How can a small helical protein hold on to a surface that is both greasy and charged? The site here, on serine acetyltransferase from Lactobacillaceae, mixes aromatic and aliphatic side chains with lysine and arginine, so a binder has to cover nonpolar patches while accommodating positive charges. The candidate is a 64-residue minibinder with two helices. All the structures and effects described here come from computation, and no experiment has confirmed them.

Target sequence: MNRKQLKNKLVQVIMGLDGRVQFSDYVWQDVRLQPEYWSKWLVFIYRLGRINLYYSKPHSVRKKIWRKIYLKLNIKVTEGKLNSHLPASAYIGQGSKFFHPYGVIINSHAYVGGHSVFRHNVTIGNLGQGSQDSPRIEYRASFGSGSTLIGPIHIGHHATTGANAVVTKSFPDYAVIVGVPGKNIRQK

Starting binder: MDEAEKELIKKAEKYLKELMEIAEEDIKSGGRPSEENFERAVEILRKAYREMDEYEEKEDEEER

Structure prediction before any mutation:
């Protein structure tokens, strides 16, 4: 794999998409998996924002129109109704579910792998300025209600945070992280 | 692309108005509106996306 191919692969992984985006496949397939009505709206709007940011040509008519639609819905529903913050630049992998889409606050540079589960009042944030201060959580994570993940940390796949856990350091695959500060209670 | 672009923008403003009305109705109902309302919102945007695709395809063909 040459350097250009590797860069393209990394971009696709970060954005969660391969090549051209089809609305039904990208938006609807993820939306239909959501367990609650307002989780459908949250994910719907998030995927629209992704299309605007990453799959619309700069200065095109599509970019202008889609941006307006996305911003209006995001302000009214995601930030207004749901008291949540899920920017289009944050990476949430396909297949992830929101089992209460309220009070979910995700930093614009966060990465969460696919098939992850978010409960209400989950915070994934940075410590300050810059993208490297944002958490990277691998696929199939399960975030307990009220849990907080902060800073330049790496969380392995299949990790679970307990309710109200505060996670400020990195943990391996399959970790079960509870408490303040978060500690791994998995016996591996 | 004076007339075709103007028509697309005009349609988009109508679609946006309809989408905001659906969202506002669902908010007022406390999240109890029918799945039909959400499916209408999805269909409006699917249609809008397709129309934007068709417009951009014609532009690309004219440049060839």
């Amino acid at each position: 794999m040459n350097r250009k191919q590797l860069k393209n692969k990394l971009v696709q992984v970060i954005m969660g998409l391969d090549g051209r985006v089809q609305f039904s496949d990208y938006v609807w397939q993820d939306v239909r998996l959501q367990p609650e009505y307002w989780s459908k709206w949250l994910v719907f709007i998030y995927r629209l924002g992704r299309i605007n940011l990453y799959y619309s040509k700069p200065h095109s008519v599509r970019k202008k129109i889609w941006r307006k639609i996305y911003l209006k819905l995001n302000i009214k529903v995601t930030e207004g109704k749901l008291n949540s913050h899920l920017p289009a630049s944050a990476y949430i992998g396909q297949g992830s579910k929101f089992f209460h889409p309220y009070g979910v606050i995700i930093n614009s540079h966060a990465y969460v792998g696919g098939h992850s589960v978010f409960r209400h009042n989950v915070t994934i944030g940075n410590l300050g300025q810059g993208s490297q201060d944002s958490p990277r959580i691998e696929y199939r994570a399960s975030f307990g209600s009220g849990s907080t993940l902060i800073g330049p940390i790496h969380i392995g796949h299949h990790a679970t945070t307990g309710a109200n856990a505060v996670v400020t350091k990195s943990f391996p695959d399959y970790a079960v992280i509870v408490g303040v500060p978060g500690k791994n209670i998995r016996q591996k | 692309m004076d007339e075709a672009e103007k028509e697309l923008i005009k349609k988009a403003e109508k679609y946006l108005k309809e989408l905001m009305e659906i969202a506002e109705e669902d908010i007022k109902s406390g999240g109890r509106p029918s799945e039909e309302n959400f499916e209408r919102a999805v269909e409006i945007l699917r249609k809008a996306y397709r129309e934007m695709d068709e417009y951009e395809e014609k532009e690309d063909e004219e440049e060839r």

## Charge at position 56

What happens when p.Glu56Lys reverses a charge on the binder's second helix? Predicted affinity is far lower, and the starting design stays. Glu56 rests against target Arg62 and forms a salt bridge with it. The mutant has no reliable pose in which to examine contacts, but replacing attraction with repulsion is a likely cause.

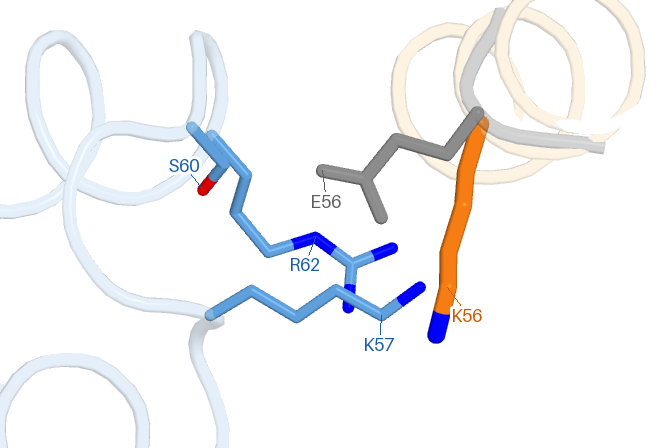
The p.Glu56Lys mutant is overlaid on the earlier pose near target Lys57, Ser60 and Arg62, with the old side chain gray, the new one orange and target residues blue. Throughout, dashed lines are the polar contacts of just the one model drawn; the description keeps to bonds found in a majority of the models.

## A ring at position 9

How does p.Ile9Tyr fare on the first helix? It is predicted to bind far better and becomes the best design so far. Ile9 only grazes target Ile65, whereas tyrosine lies against both Val61 and Ile65, probably covering nonpolar surface beyond isoleucine's reach. The backbone of binder Ser34 also gains a hydrogen bond to target Tyr37.

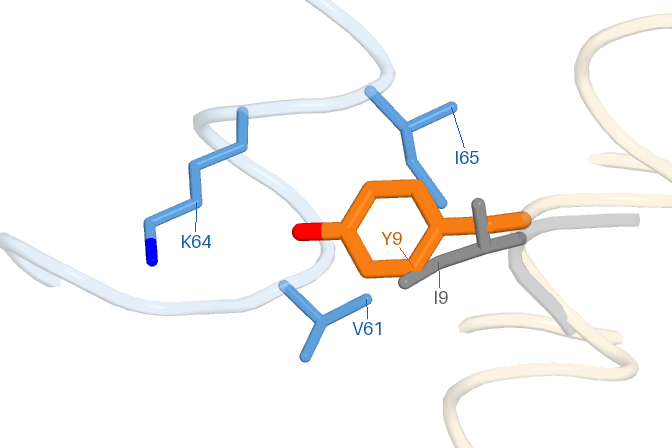
The p.Ile9Tyr substitution is shown with target Val61, Lys64 and Ile65.

## Shortening position 26

What does p.Asp26Ala do? Computed binding goes up, and the substitution is carried forward. Alanine gives up aspartate's hydrogen bond to target Tyr37 but still touches Tyr37 and Trp38. Binder Asn37 now bonds to that tyrosine, while the Ser34 bond disappears. A methyl group may suit these rings better than a carboxylate, which is costly to shield from water.

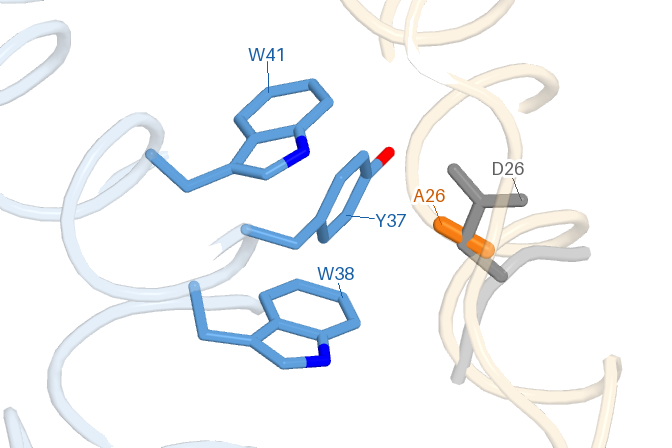
The p.Asp26Ala substitution appears beside target Tyr37, Trp38 and Trp41.

## Along the second helix

How does the calculation treat p.Leu45Val/p.Ala48Leu/p.Met52Ile? It favors the combination, which joins the best design so far. Val45 keeps leucine's contacts with target Phe23, Phe44, Leu48 and Trp66, and Ile52 keeps methionine's with Arg62, Ile65 and Trp66. Binder Leu48 settles against Trp66, which alanine hardly reached. Binder Tyr9 gains target Lys64, while binder Tyr49 leaves Arg62. A closer fit around Trp66 is plausible, but no single substitution can be credited.

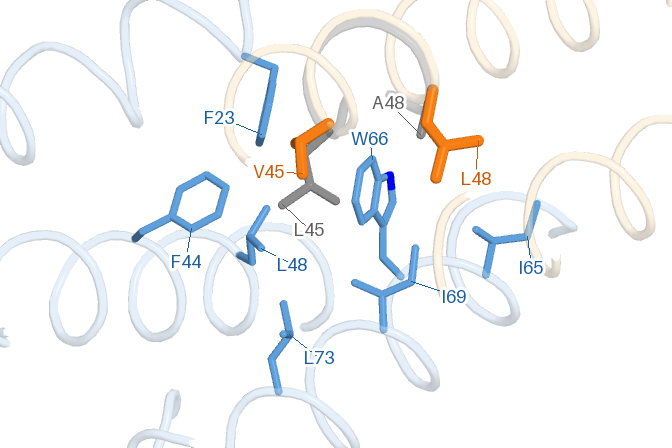
The p.Leu45Val and p.Ala48Leu substitutions are drawn with target Phe23, Phe44, Leu48, Ile65, Trp66, Ile69 and Leu73.

## Position 59

Does p.Glu59Val matter? Predicted affinity is essentially unchanged, so glutamate stays. Neither side chain makes lasting contact with the target, which probably explains the indifference.

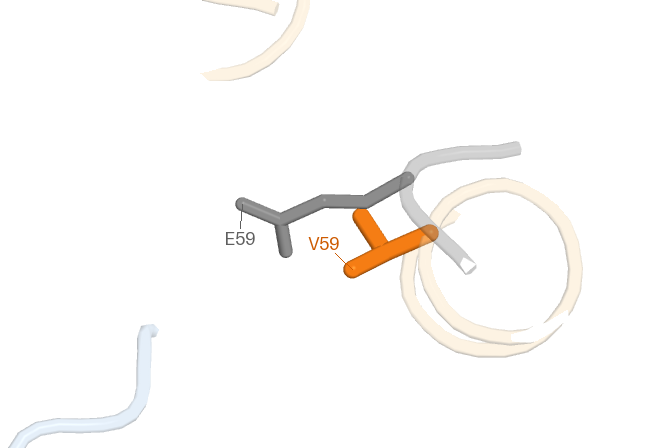
The p.Glu59Val substitution is shown with no target residue close enough to draw.

## An acid at position 49

What follows from p.Tyr49Glu? Computed binding holds level, and the mutant is set aside. Like tyrosine, glutamate touches target Phe23 and Trp66, and it adds a salt bridge to Arg62 and a hydrogen bond to Trp66. Binder Leu48 gains target Ile65, but binder Val42 loses Phe44. The new polar bonds may only repay the cost of putting a charge among rings.

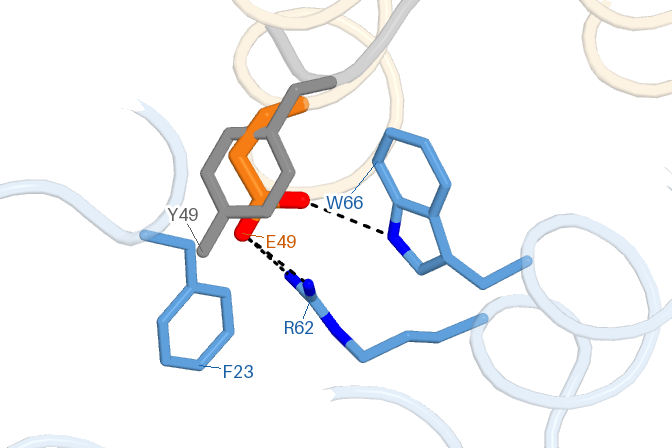
The p.Tyr49Glu substitution sits among target Phe23, Arg62 and Trp66.

## An amide at position 53

What is the effect of p.Asp53Asn? The mutant is predicted to bind about as well and is not adopted. The salt bridge to target Arg62 becomes a hydrogen bond, asparagine touches target Arg20, and binder Tyr49 reaches Val21. A neutral partner seems sufficient here, perhaps because binder Glu56 still offers Arg62 a charge.

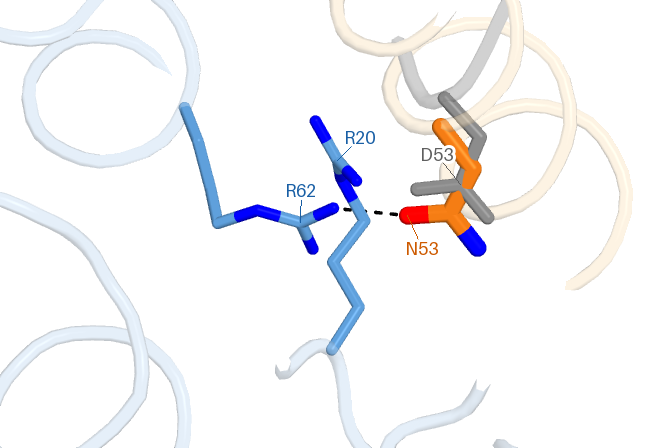
The p.Asp53Asn substitution is shown with target Arg20 and Arg62.

## Positions 13, 38 and 49

How does p.Glu13His/p.Phe38Met/p.Tyr49Trp compare? The calculation shows no clear preference, and the best design so far stands. His13 loses glutamate's salt bridge to target Lys68. Met38 keeps target Lys40, Trp41 and Phe44 but misses Val31 and Tyr37, which phenylalanine reached. Trp49 extends beyond target Phe23 and Trp66 to Ile51, Tyr55 and Arg62. Among other shifts, binder Glu35 loses its salt bridge to Lys40. Gains and losses may cancel.

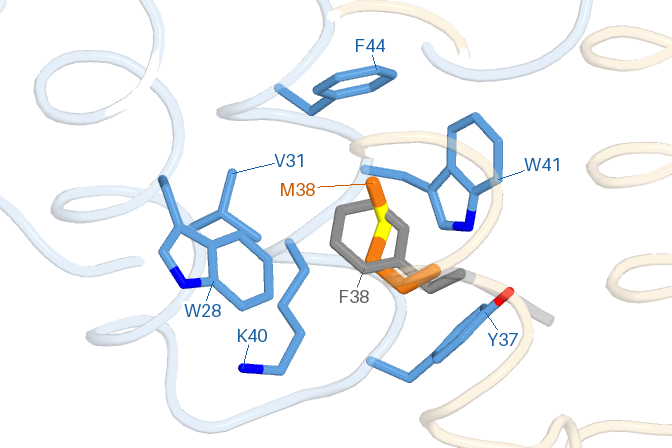
The p.Phe38Met substitution is drawn with target Trp28, Val31, Tyr37, Lys40, Trp41 and Phe44.

## Leucine at position 37

What does p.Asn37Leu change? Predicted affinity hardly moves, and asparagine is retained. Leucine cannot form asparagine's hydrogen bond to target Tyr37 and only brushes the ring. The backbone of binder Ser34 resumes its bond to that tyrosine, possibly compensating.

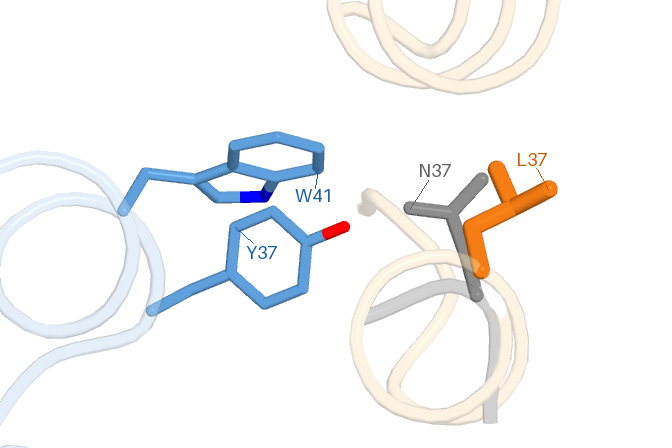
The p.Asn37Leu substitution lies near target Tyr37 and Trp41.

## Positions 5, 19 and 52

Where does p.Glu5Tyr/p.Leu19Phe/p.Ile52Leu lead? Computed binding goes down sharply, and none of these is kept. Tyr5 touches target Val61 as glutamate did, Phe19 presses on Ile69 and Leu73, which leucine only skimmed, and Leu52 keeps isoleucine's partners. Binder Tyr49 regains target Arg62, but binder Tyr9 loses Val61 and Lys64. The added rings may displace the first helix, though this mutant cannot separate the causes.

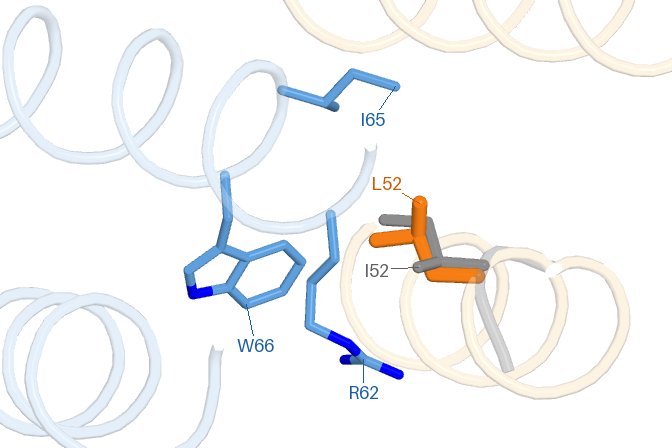
The p.Ile52Leu substitution is shown with target Arg62, Ile65 and Trp66, the old binder overlaid on the new pose.

## Length at position 56

What about the shorter acid in p.Glu56Asp? It is predicted to bind much the same, so Glu56 remains. Aspartate no longer rests against target Arg62 but preserves the salt bridge, and binder Tyr49 picks up target Tyr55. Together with the lysine mutant, this suggests that charge matters more here than length.

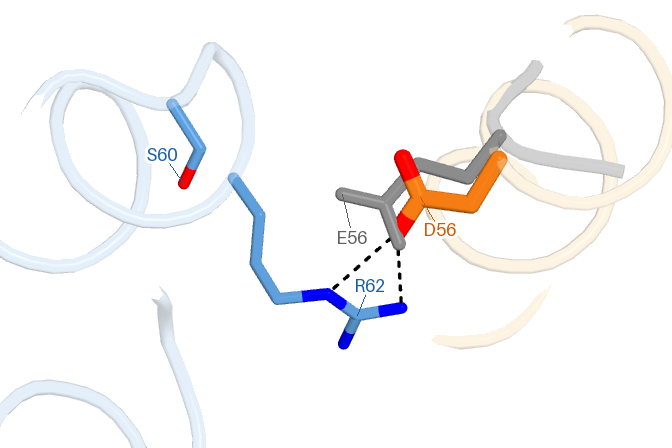
The p.Glu56Asp substitution appears with target Ser60 and Arg62.

## A hydroxyl at position 24

How is p.Glu24Ser expected to affect affinity? Very little, and it is not carried forward. A hydrogen bond to target Lys76 replaces glutamate's salt bridge, apparently an adequate exchange.

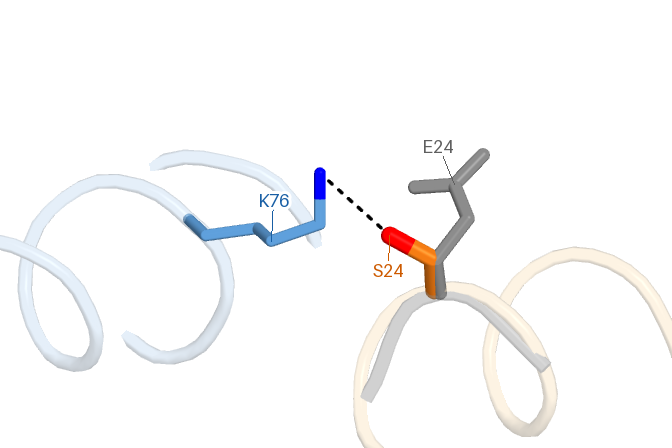
The p.Glu24Ser substitution is drawn beside target Lys76.

## Position 19 alone

What does p.Leu19Phe do by itself? It is expected to reduce affinity, so leucine stays. Leucine scarcely meets target Ile69 and Leu73, while the ring contacts both as well as Phe44, and binder Glu39 gains target Trp28. These added contacts do not explain the decline, though crowding might. This substitution may account for part of the larger loss in the combination that contained it.

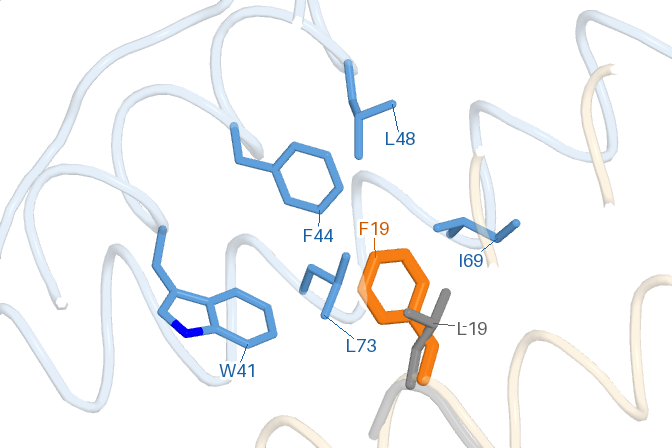
The p.Leu19Phe substitution is shown among target Trp41, Phe44, Leu48, Ile69 and Leu73.

## The amino terminus

Does p.Met1Ser make a difference? Computed binding stays about level, and methionine is kept. Neither residue engages the target steadily from this end of the binder.

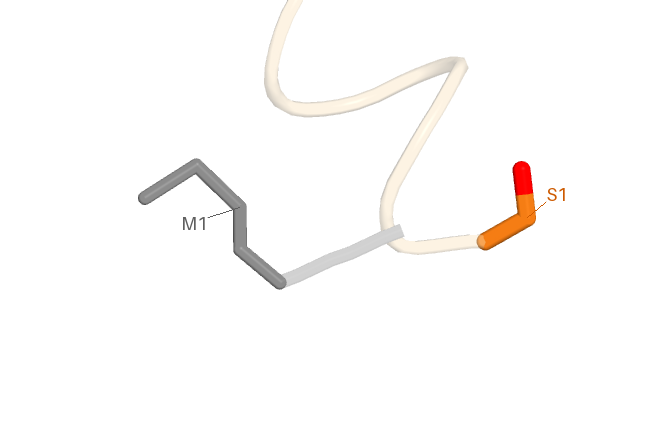
The p.Met1Ser substitution is shown with the old binder overlaid on the new pose and no target residue close enough to draw.

## A ring at position 48

What comes of p.Leu48Phe in the binder? Predicted affinity is similar, and leucine remains. Phenylalanine keeps target Trp66 and adds Ile65 and Ile69, and binder Glu56 gains a hydrogen bond to the Arg62 backbone. Binder Leu8 loses Ile65, however, so the ring may partly take over a neighbor's surface.

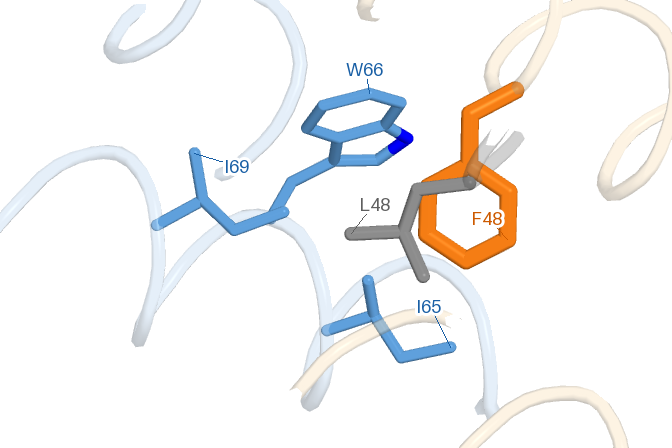
The p.Leu48Phe substitution is drawn with target Ile65, Trp66 and Ile69.

## Around the binder's loop

How does p.Ala26Met/p.Pro33Leu/p.Phe38Tyr fare? The calculation strongly disfavors it, and it is discarded. Beforehand, Ala26 and Pro33 lie against target Tyr37 and Trp38, while Phe38 nestles among Val31, Tyr37, Lys40, Trp41 and Phe44. No dependable pose emerges for the mutant. Extra bulk, a loosened loop or a buried hydroxyl could each be responsible.

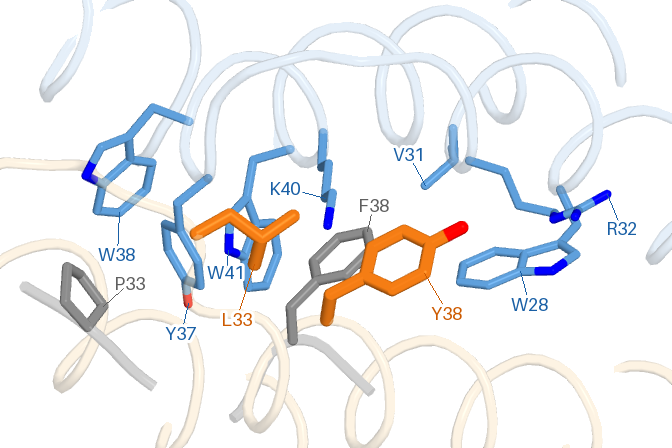
The p.Phe38Tyr and p.Pro33Leu substitutions are overlaid on the earlier pose with target Trp28, Val31, Arg32, Tyr37, Trp38, Lys40 and Trp41.

## What this target wants

The overall best design carries p.Ile9Tyr/p.Asp26Ala/p.Leu45Val/p.Ala48Leu/p.Met52Ile. It has a confidently modelled interface and is predicted to bind far better than the start.

Final binder: MDEAEKELYKKAEKYLKELMEIAEEAIKSGGRPSEENFERAVEIVRKLYREIDEYEEKEDEEER

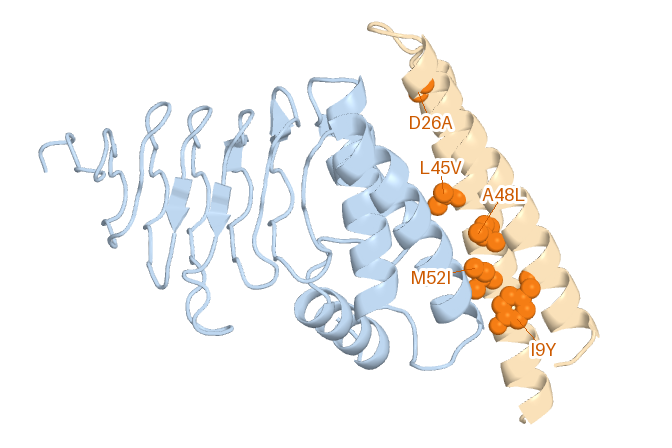
The whole final complex shows the target in pale blue, the binder in pale orange and side chains that differ from the start as orange spheres.

The predictions favor a largely nonpolar binding face. On the binder's first helix, that means tyrosine at 9 over target Val61 and Ile65, and alanine at 26 beside Tyr37 and Trp38. On the second, Phe38 occupies the aromatic patch around target Trp41, and aliphatic residues at 45, 48 and 52, favored as a set, surround Trp66.

Among polar contacts, the calculation most clearly favors an acid, long or short, at binder position 56 facing target Arg62. It accepts neutral hydrogen-bonding residues at 24 and 53, and tolerates the single substitutions tried at 1, 37, 48, 49 and 59 in the best design so far. It argues against lysine at 56, phenylalanine at 19, and the combined changes at 26, 33 and 38. Additional contacts alone do not ensure higher predicted affinity.